User: What is the target, and where does the binder sit on it? Here are the sequences.

Target: MSEIGIYQQTILEHSKNPLNFKSLKTCTHQANGNNPLCGDKVEIFTNIKNDINDEICFQGAGCAISIASASILTKVLNKKSVQDSKNILENFIKMVENKEFNFDLLNNEEKTLLMTFSELQKFPMRSKCATMSWSTFNAALNRDNYNTEAKV

Starting nanobody: QVQLQESGGGLVQAGGSLKLSCTASGLDDSIDALGWFRQIARKKREFVASINLIFKTPNYLDSVKGRFIISRDDAKNTLYLQMNSLKPEDTAVYYCAASRSFDDTDRPEVYDYWGQGTQVTVSS

Predicted structure:
């Protein structure tokens, strides 16, 4: 299977069987995100203990890319510090937006998971599908909510 | 608006080959897949092949895998179906279709845009 075929298969697998797909009744940080352009929605829950993501979960509805991105987020950011999480999320968004990025804080398996979305650089609507959950996670860290049409 | 037009159908003897073309206009970045379906009168449209536009990966009906090849010329916005080793059971009207869905592209229900069809007849 080609590298590109592996990326597509990874998206399909994570969209059909997403990791950590549940809500938390109690959590330290939470946010809702939506993409009004396509109607995708996500809810991110995280329990931060001693500046570490002890548990990350999500609920959501939308296209396969948005669900897969949220699923992969919960895996990659699990047990990362808040500071490392911010670095990783910033570089993930840079990658999808075709900007200079690095994944120096990730191991090879984590890098491969995030590079799954690298082909979206040329597809602006699908790029927003991929970045929504990551921006929502950033909003959860600030105890705020996210909208993809919102600006600074 | 999305418009699809098939061509290249015709009569061919069993074991022969045909190449179908579908010219597409009005595609935007909301379209994730293109596909070929076929229909015999009074039956449901049957999936034949699809191609993901982001990853360019093909998917095939099992009975045509190895005989049919889906491809696309991005510069011409043209979808192709190379049909080899044709059998009488491949006789059908062949339709080109476009979908906004990333998944389930073997299901006609996820396709929003359809061409008018081109007849393929395979004789014994």

Model: The target is a NifU-family protein of the SUF iron-sulfur cluster assembly system, from Candidatus Pelagibacteraceae. The site is mostly helical, taking in target residues from Ile4 to Lys16, Ala64 and Ile65, and a stretch from Glu119 to Arg126. All three nanobody CDR loops reach it. Numbering is sequential along each chain, rather than by an antibody scheme. Every structure and outcome here is a computed prediction, unverified by measurement.

User: With the starting nanobody as the reference, what about leucine in place of Ile54, methionine in place of Phe102 and glutamate in place of Asp103?

Model: Computed binding goes down sharply. In the reference, Ile54 in CDR2 rests against the target's Glu119, Leu120, Phe123 and Arg126. In CDR3, Phe102 covers the target's Gln8, Ile11, Leu12, Ala64 and Ile65, while Asp103 forms a salt bridge with target Lys16. The variant has no reliable pose, so no single replacement can be blamed.

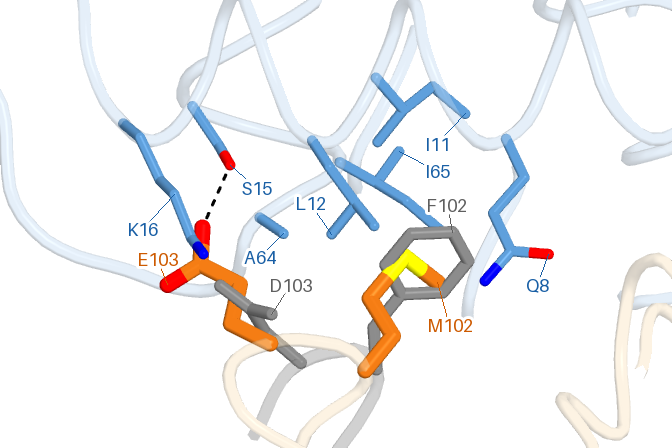
Methionine in place of Phe102 and glutamate in place of Asp103 near target Ile11, Leu12 and Lys16, with old side chains gray, new ones orange and target residues blue. Here and below, any dashes link polar atoms that lie close in one sampled model; the text counts only contacts that most of the models share.

User: And glutamate in place of Asp103 alone?

Model: That is predicted to weaken binding. The longer side chain still touches target Leu12, and now meets Ala64 and hydrogen-bonds to Ser15, but the salt bridge to Lys16 is gone. The new contacts apparently fail to repay that loss. The reference stays.

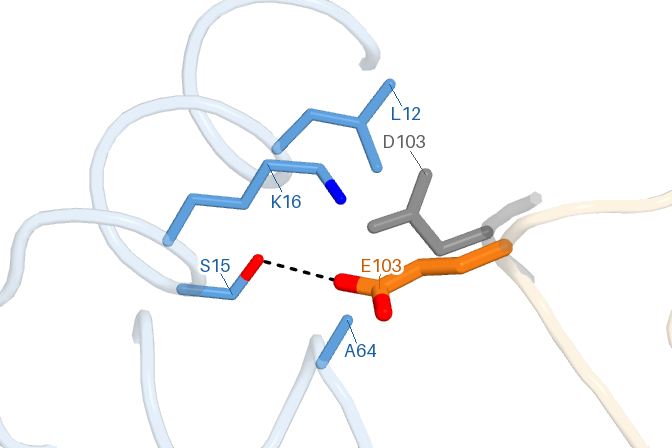
Glutamate in place of Asp103, with target Leu12, Ser15, Lys16 and Ala64.

User: What about threonine in place of Ala33, methionine in place of Phe102 and glutamate in place of Asp103?

Model: Predicted binding is improved, and this variant becomes the reference. Thr33 in CDR1 has no lasting contact with the target. Met102, flexible and hydrophobic, covers the same largely nonpolar patch as phenylalanine did. Glu103 hydrogen-bonds to target Ser15 and lies against Lys16 and Ala64. Since glutamate alone was unfavorable, the gain presumably involves Thr33, Met102 or the combination.

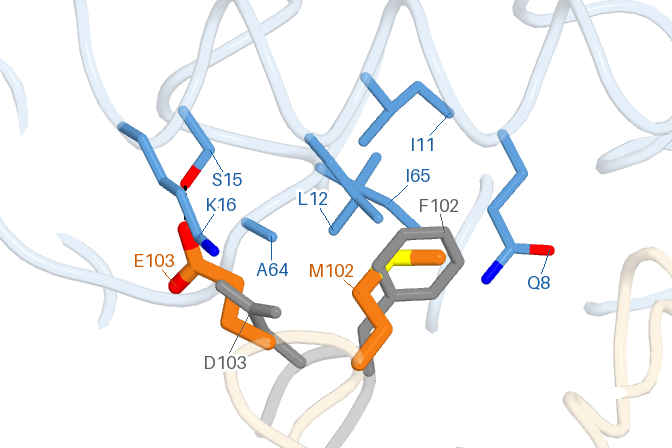
Methionine in place of Phe102 and glutamate in place of Asp103, with target Ile11, Leu12, Ser15, Lys16 and Ile65.

User: How about aspartate in place of Asn52, isoleucine in place of Phe55 and tyrosine in place of Asp104?

Model: This variant is far inferior by the score and is dropped. In the reference, Asn52 touches target Gln8, Phe55 spreads over the target's Ile4, Tyr7, Gln8, Ile11 and Glu119, and Asp104 pairs with target Lys16. No dependable pose emerges. Losing the broad ring, losing the salt bridge or adding a charge beside Gln8 could each contribute.

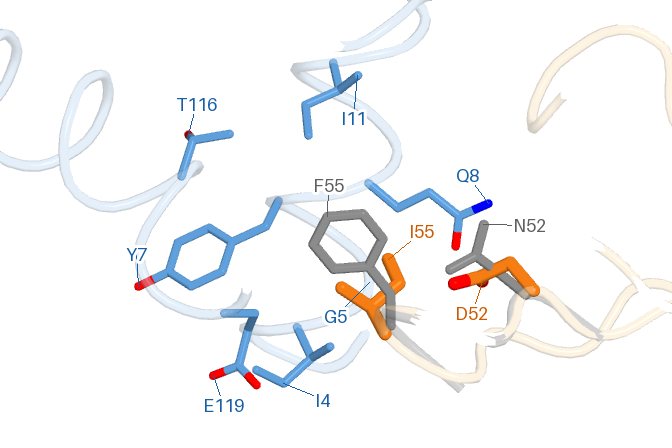
Isoleucine in place of Phe55 and aspartate in place of Asn52, laid onto the earlier pose near target Ile4, Tyr7, Gln8 and Ile11.

User: And lysine in place of Ser30, valine in place of Ile54 and phenylalanine in place of Met102?

Model: Together they are predicted to be very damaging, so the reference holds. Ser30 makes a backbone hydrogen bond to target Arg126, where a lysine would bring positive charge nearby. Valine offers less bulk toward target Leu120 and Phe123, and phenylalanine restores the starting residue. With the variant's placement uncertain, their effects cannot be separated.

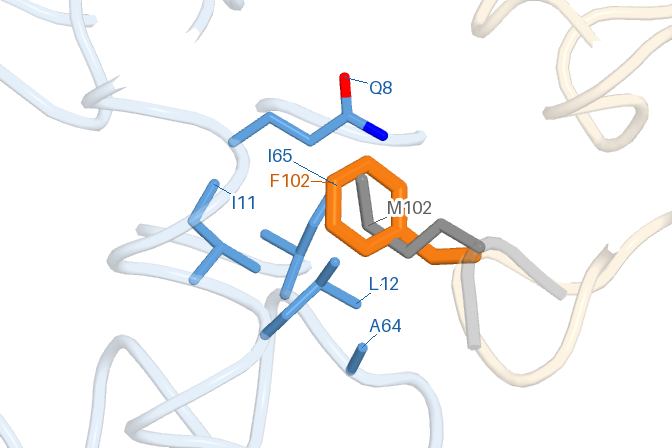
Phenylalanine in place of Met102, with target Gln8, Ile11, Leu12, Ala64 and Ile65.

User: What does leucine in place of Asp32 do?

Model: It is predicted to strengthen binding and is carried forward. This CDR1 position trades a salt bridge with target Arg126 for packing against the same residue. Binder Asp29 gains contact with target Phe123 and Pro124. Binder Ile54 gains target Glu119 but loses Arg126, and binder Met102 loses target Ala64. Arginine has a hydrocarbon stem, and covering it may be worth more than a charge pair that competes with water.

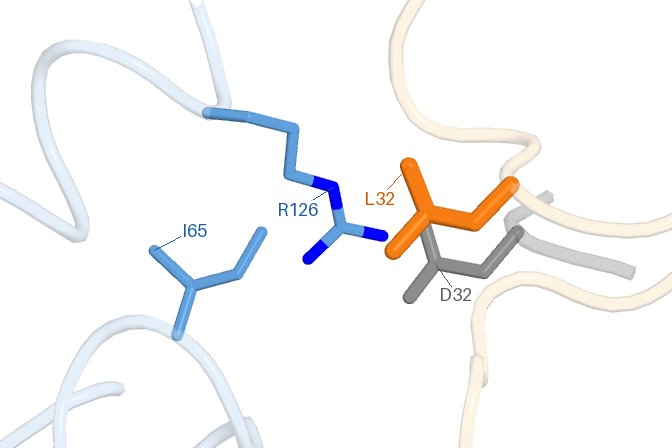
Leucine in place of Asp32, with target Ile65 and Arg126.

User: And lysine in place of Arg107?

Model: Predicted binding is essentially unchanged. Neither side chain at this CDR3 position keeps steady contact with the target, and both are positive, which fits the neutral result. The reference keeps arginine.

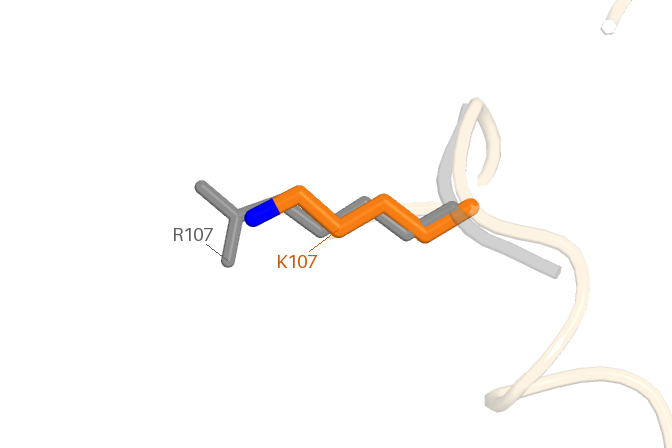
Lysine in place of Arg107, with no target residue close enough to draw.

User: What about isoleucine in place of Arg100?

Model: The replacement is predicted to be tolerated, without a gain, so Arg100 stays. This CDR3 residue hydrogen-bonds to target Arg126 through its backbone, and isoleucine does the same. That probably explains why such different side chains fare alike.

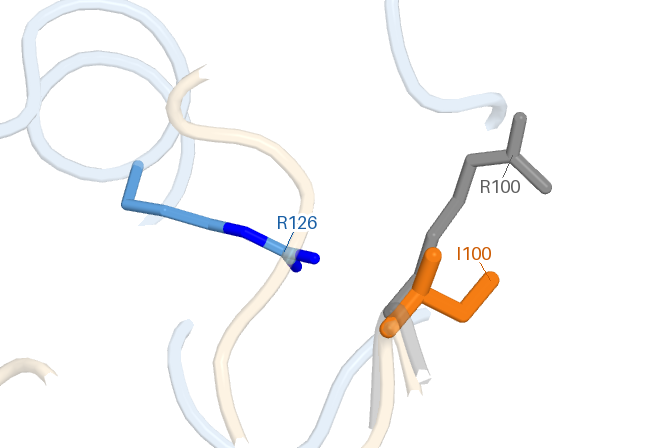
Isoleucine in place of Arg100, with target Arg126.

User: How do glutamine in place of Asp29, serine in place of Asn52 and valine in place of Ile54 fare?

Model: Predicted binding is greatly reduced, and none is kept. In the reference, Asp29 lies along the target's Phe123, Pro124 and Met125 and hydrogen-bonds to the Met125 backbone. Asn52 meets target Gln8, and Ile54 meets target Glu119, Leu120 and Phe123. The variant cannot be placed with confidence. Valine at 54 has now appeared in both this and an earlier poor variant, but never alone.

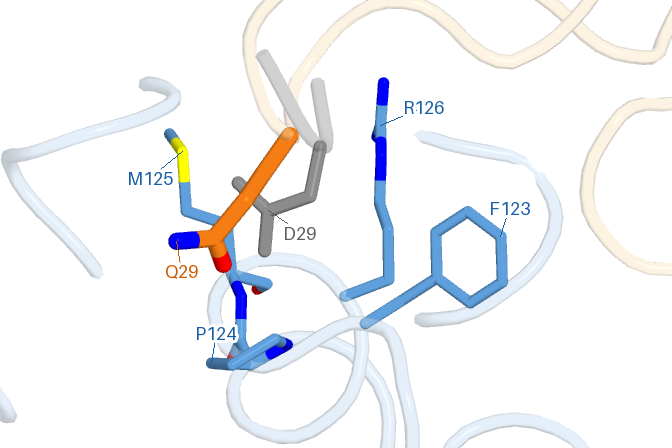
Glutamine in place of Asp29, laid onto the earlier pose beside target Phe123, Pro124, Met125 and Arg126.

User: And threonine in place of Ile54?

Model: Computed binding goes down steeply, leaving the reference as it is. Isoleucine's contacts with target Glu119, Leu120 and Phe123 give way to an unreliable pose. Threonine is smaller and carries a hydroxyl, so the likely lesson is that this spot needs enough nonpolar bulk.

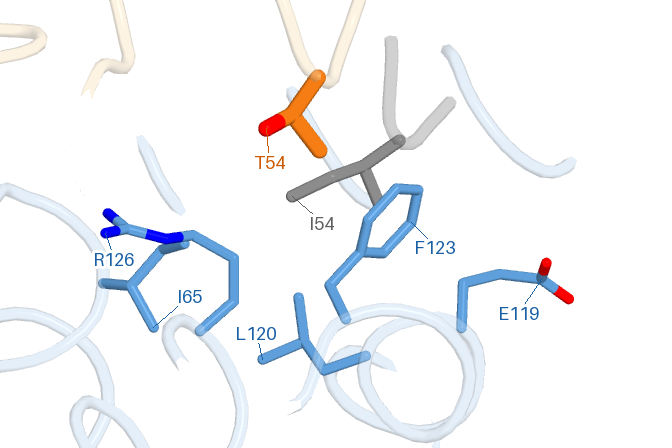
Threonine in place of Ile54, with target Ile65, Glu119, Leu120, Phe123 and Arg126.

User: What happens with glycine in place of Asp29?

Model: The variant is inferior by the score, so aspartate stays. Glycine only grazes target Phe123, Met125 and Arg126, and the hydrogen bond to the Met125 backbone disappears. Removing the side chain probably costs both that anchor and the packing around it, and may loosen CDR1.

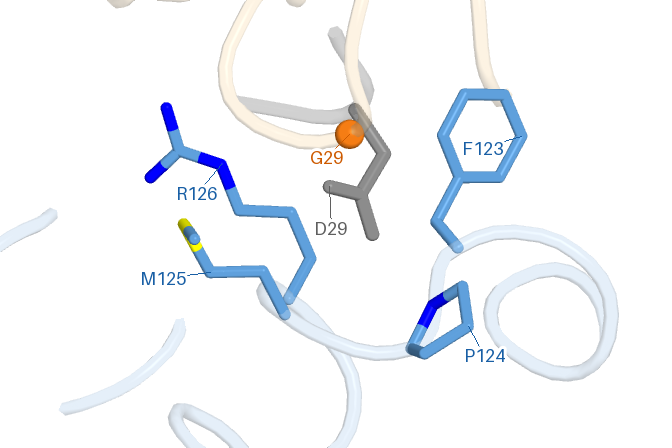
Glycine in place of Asp29, with target Phe123, Pro124, Met125 and Arg126.

User: And leucine in place of Asn52?

Model: It is predicted to weaken binding severely and is not kept. Leucine touches target Gln8 just as asparagine does. Elsewhere, binder Thr57 gains packing against Gln8, and binder Met102 exchanges target Ile65 for Ala64. These shifts do not explain so large a drop. Asparagine's polar amide may help shape CDR2, though that is conjecture.

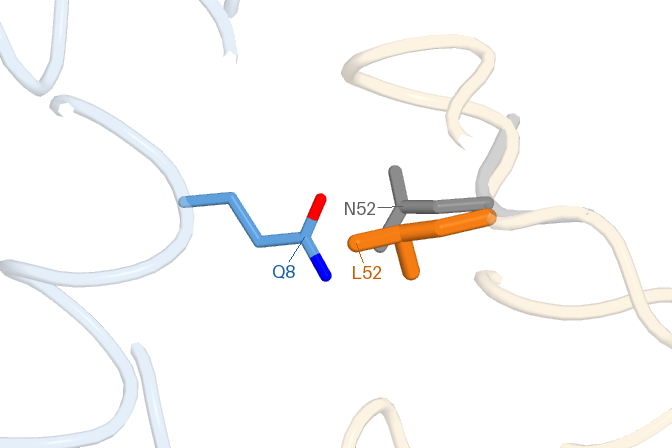
Leucine in place of Asn52, with target Gln8.

User: How about leucine in place of Met102?

Model: Predicted binding is much reduced, and methionine remains. Met102 nestles against the target's Ile11, Leu12 and Ile65, whereas the leucine variant finds no trustworthy pose. Being hydrophobic is apparently not enough. Methionine and the original phenylalanine both reach farther than leucine, which may matter on this patch.

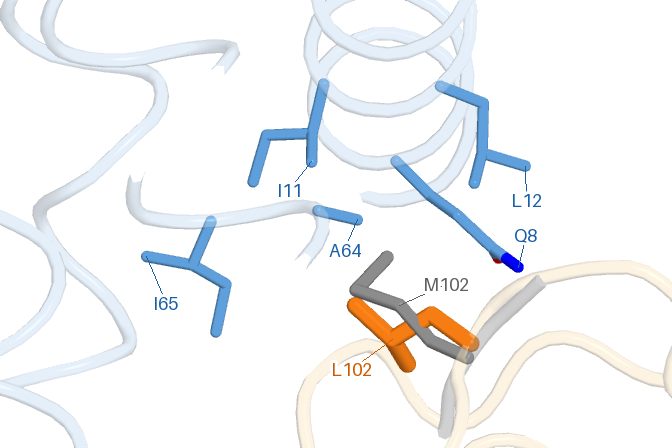
Leucine in place of Met102, with target Gln8, Ile11, Leu12, Ala64 and Ile65.

User: And alanine in place of Ser101?

Model: This is predicted to be advantageous and gives a new reference. Neither residue at this CDR3 position makes steady contact with the target, and binder Glu103 actually loses its hydrogen bond to target Ser15 and its contact with Ala64. The contacts do not account for the gain, so an effect on loop shape is only a possibility.

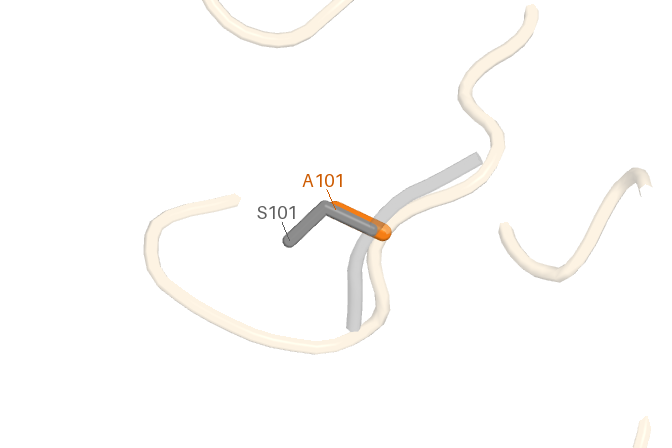
Alanine in place of Ser101, with no target residue near enough to show.

User: What about leucine in place of Asp29, tryptophan in place of Leu32 and tyrosine in place of Thr57?

Model: Computed binding goes down a long way, and the variant is set aside. Leucine cannot reproduce Asp29's side-chain hydrogen bonding toward the backbone of target Met125. Tryptophan adds bulk where Leu32 meets target Arg126, and tyrosine displaces a small CDR2 residue that hydrogen-bonds to target Gln8. Any of these could matter, but there is no credible pose to inspect.

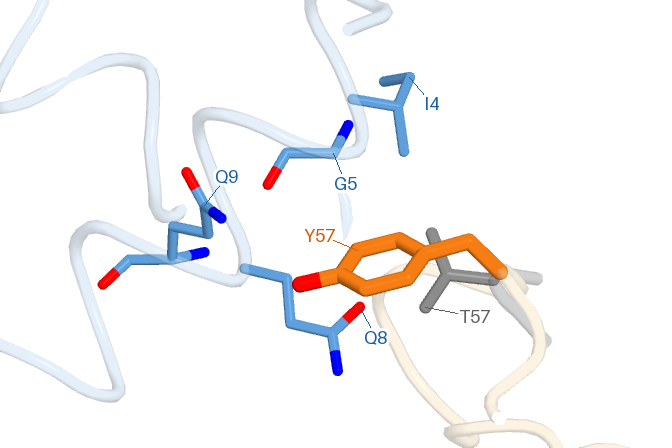
Tyrosine in place of Thr57, laid onto the earlier pose near target Ile4, Gly5, Gln8 and Gln9.

User: And leucine in place of Ile54?

Model: The variant is superior by the score and becomes the reference. Leucine keeps the contacts with target Glu119, Leu120 and Phe123. Meanwhile binder Asp28 gains target Met125, Leu32 gains target Phe123, and Glu103 regains target Ala64. The same nonpolar bulk, branched differently, may let the loops settle more snugly. This replacement was also in the very poor first variant, so its value seems to depend on the surrounding sequence.

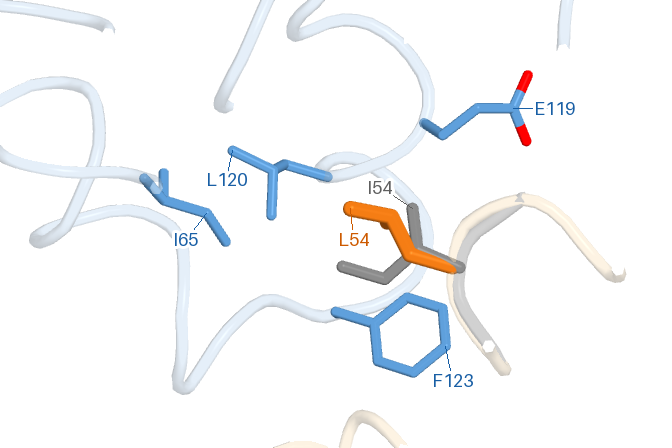
Leucine in place of Ile54, with target Ile65, Glu119, Leu120 and Phe123.

User: Which design is best overall?

Model: That last variant, which is far superior to the start by the score and has a confidently predicted interface. It carries Leu32, Thr33, Leu54, Ala101, Met102 and Glu103.

Final nanobody: QVQLQESGGGLVQAGGSLKLSCTASGLDDSILTLGWFRQIARKKREFVASINLLFKTPNYLDSVKGRFIISRDDAKNTLYLQMNSLKPEDTAVYYCAASRAMEDTDRPEVYDYWGQGTQVTVSS

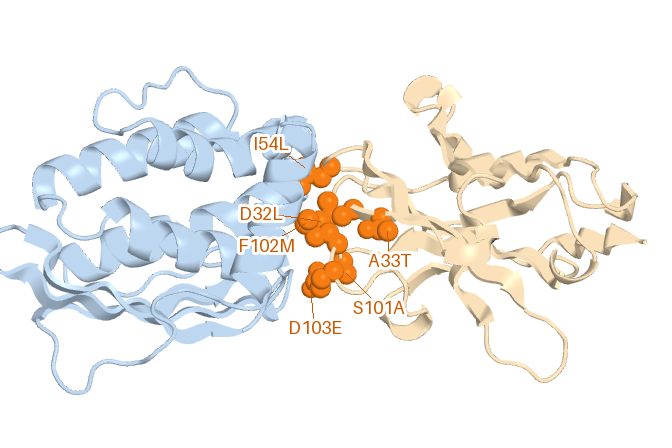
The whole final complex, with the target pale blue, the binder pale orange and side chains that differ from the start as orange spheres.

User: So what does this target want from a binder?

Model: The predictions favor well-fitted hydrophobic side chains supported by polar anchors. On the binder, that means leucine at 54 against target Leu120 and Phe123, leucine at 32 against target Phe123 and Arg126, and methionine at 102 over target Ile11, Leu12 and Ile65. Binder Phe55 covers the target helix from Ile4 to Ile11, though it was never replaced alone.

Among the binder's polar residues, the predictions favor Asp29, bonded to the target's Met125 backbone, and Asn52. Thr57 hydrogen-bonds to target Gln8, while the backbones of binder residues 30 and 100 hold target Arg126. Alanine is preferred to serine at 101, and positions 100 and 107 tolerate the alternatives tried.

The predictions argue against threonine at 54, glycine at 29, leucine at 52 or 102, and glutamate at 103 as a lone change to the start. Binder Lys56 also sits near target Lys122, a possible repulsion that remains untested.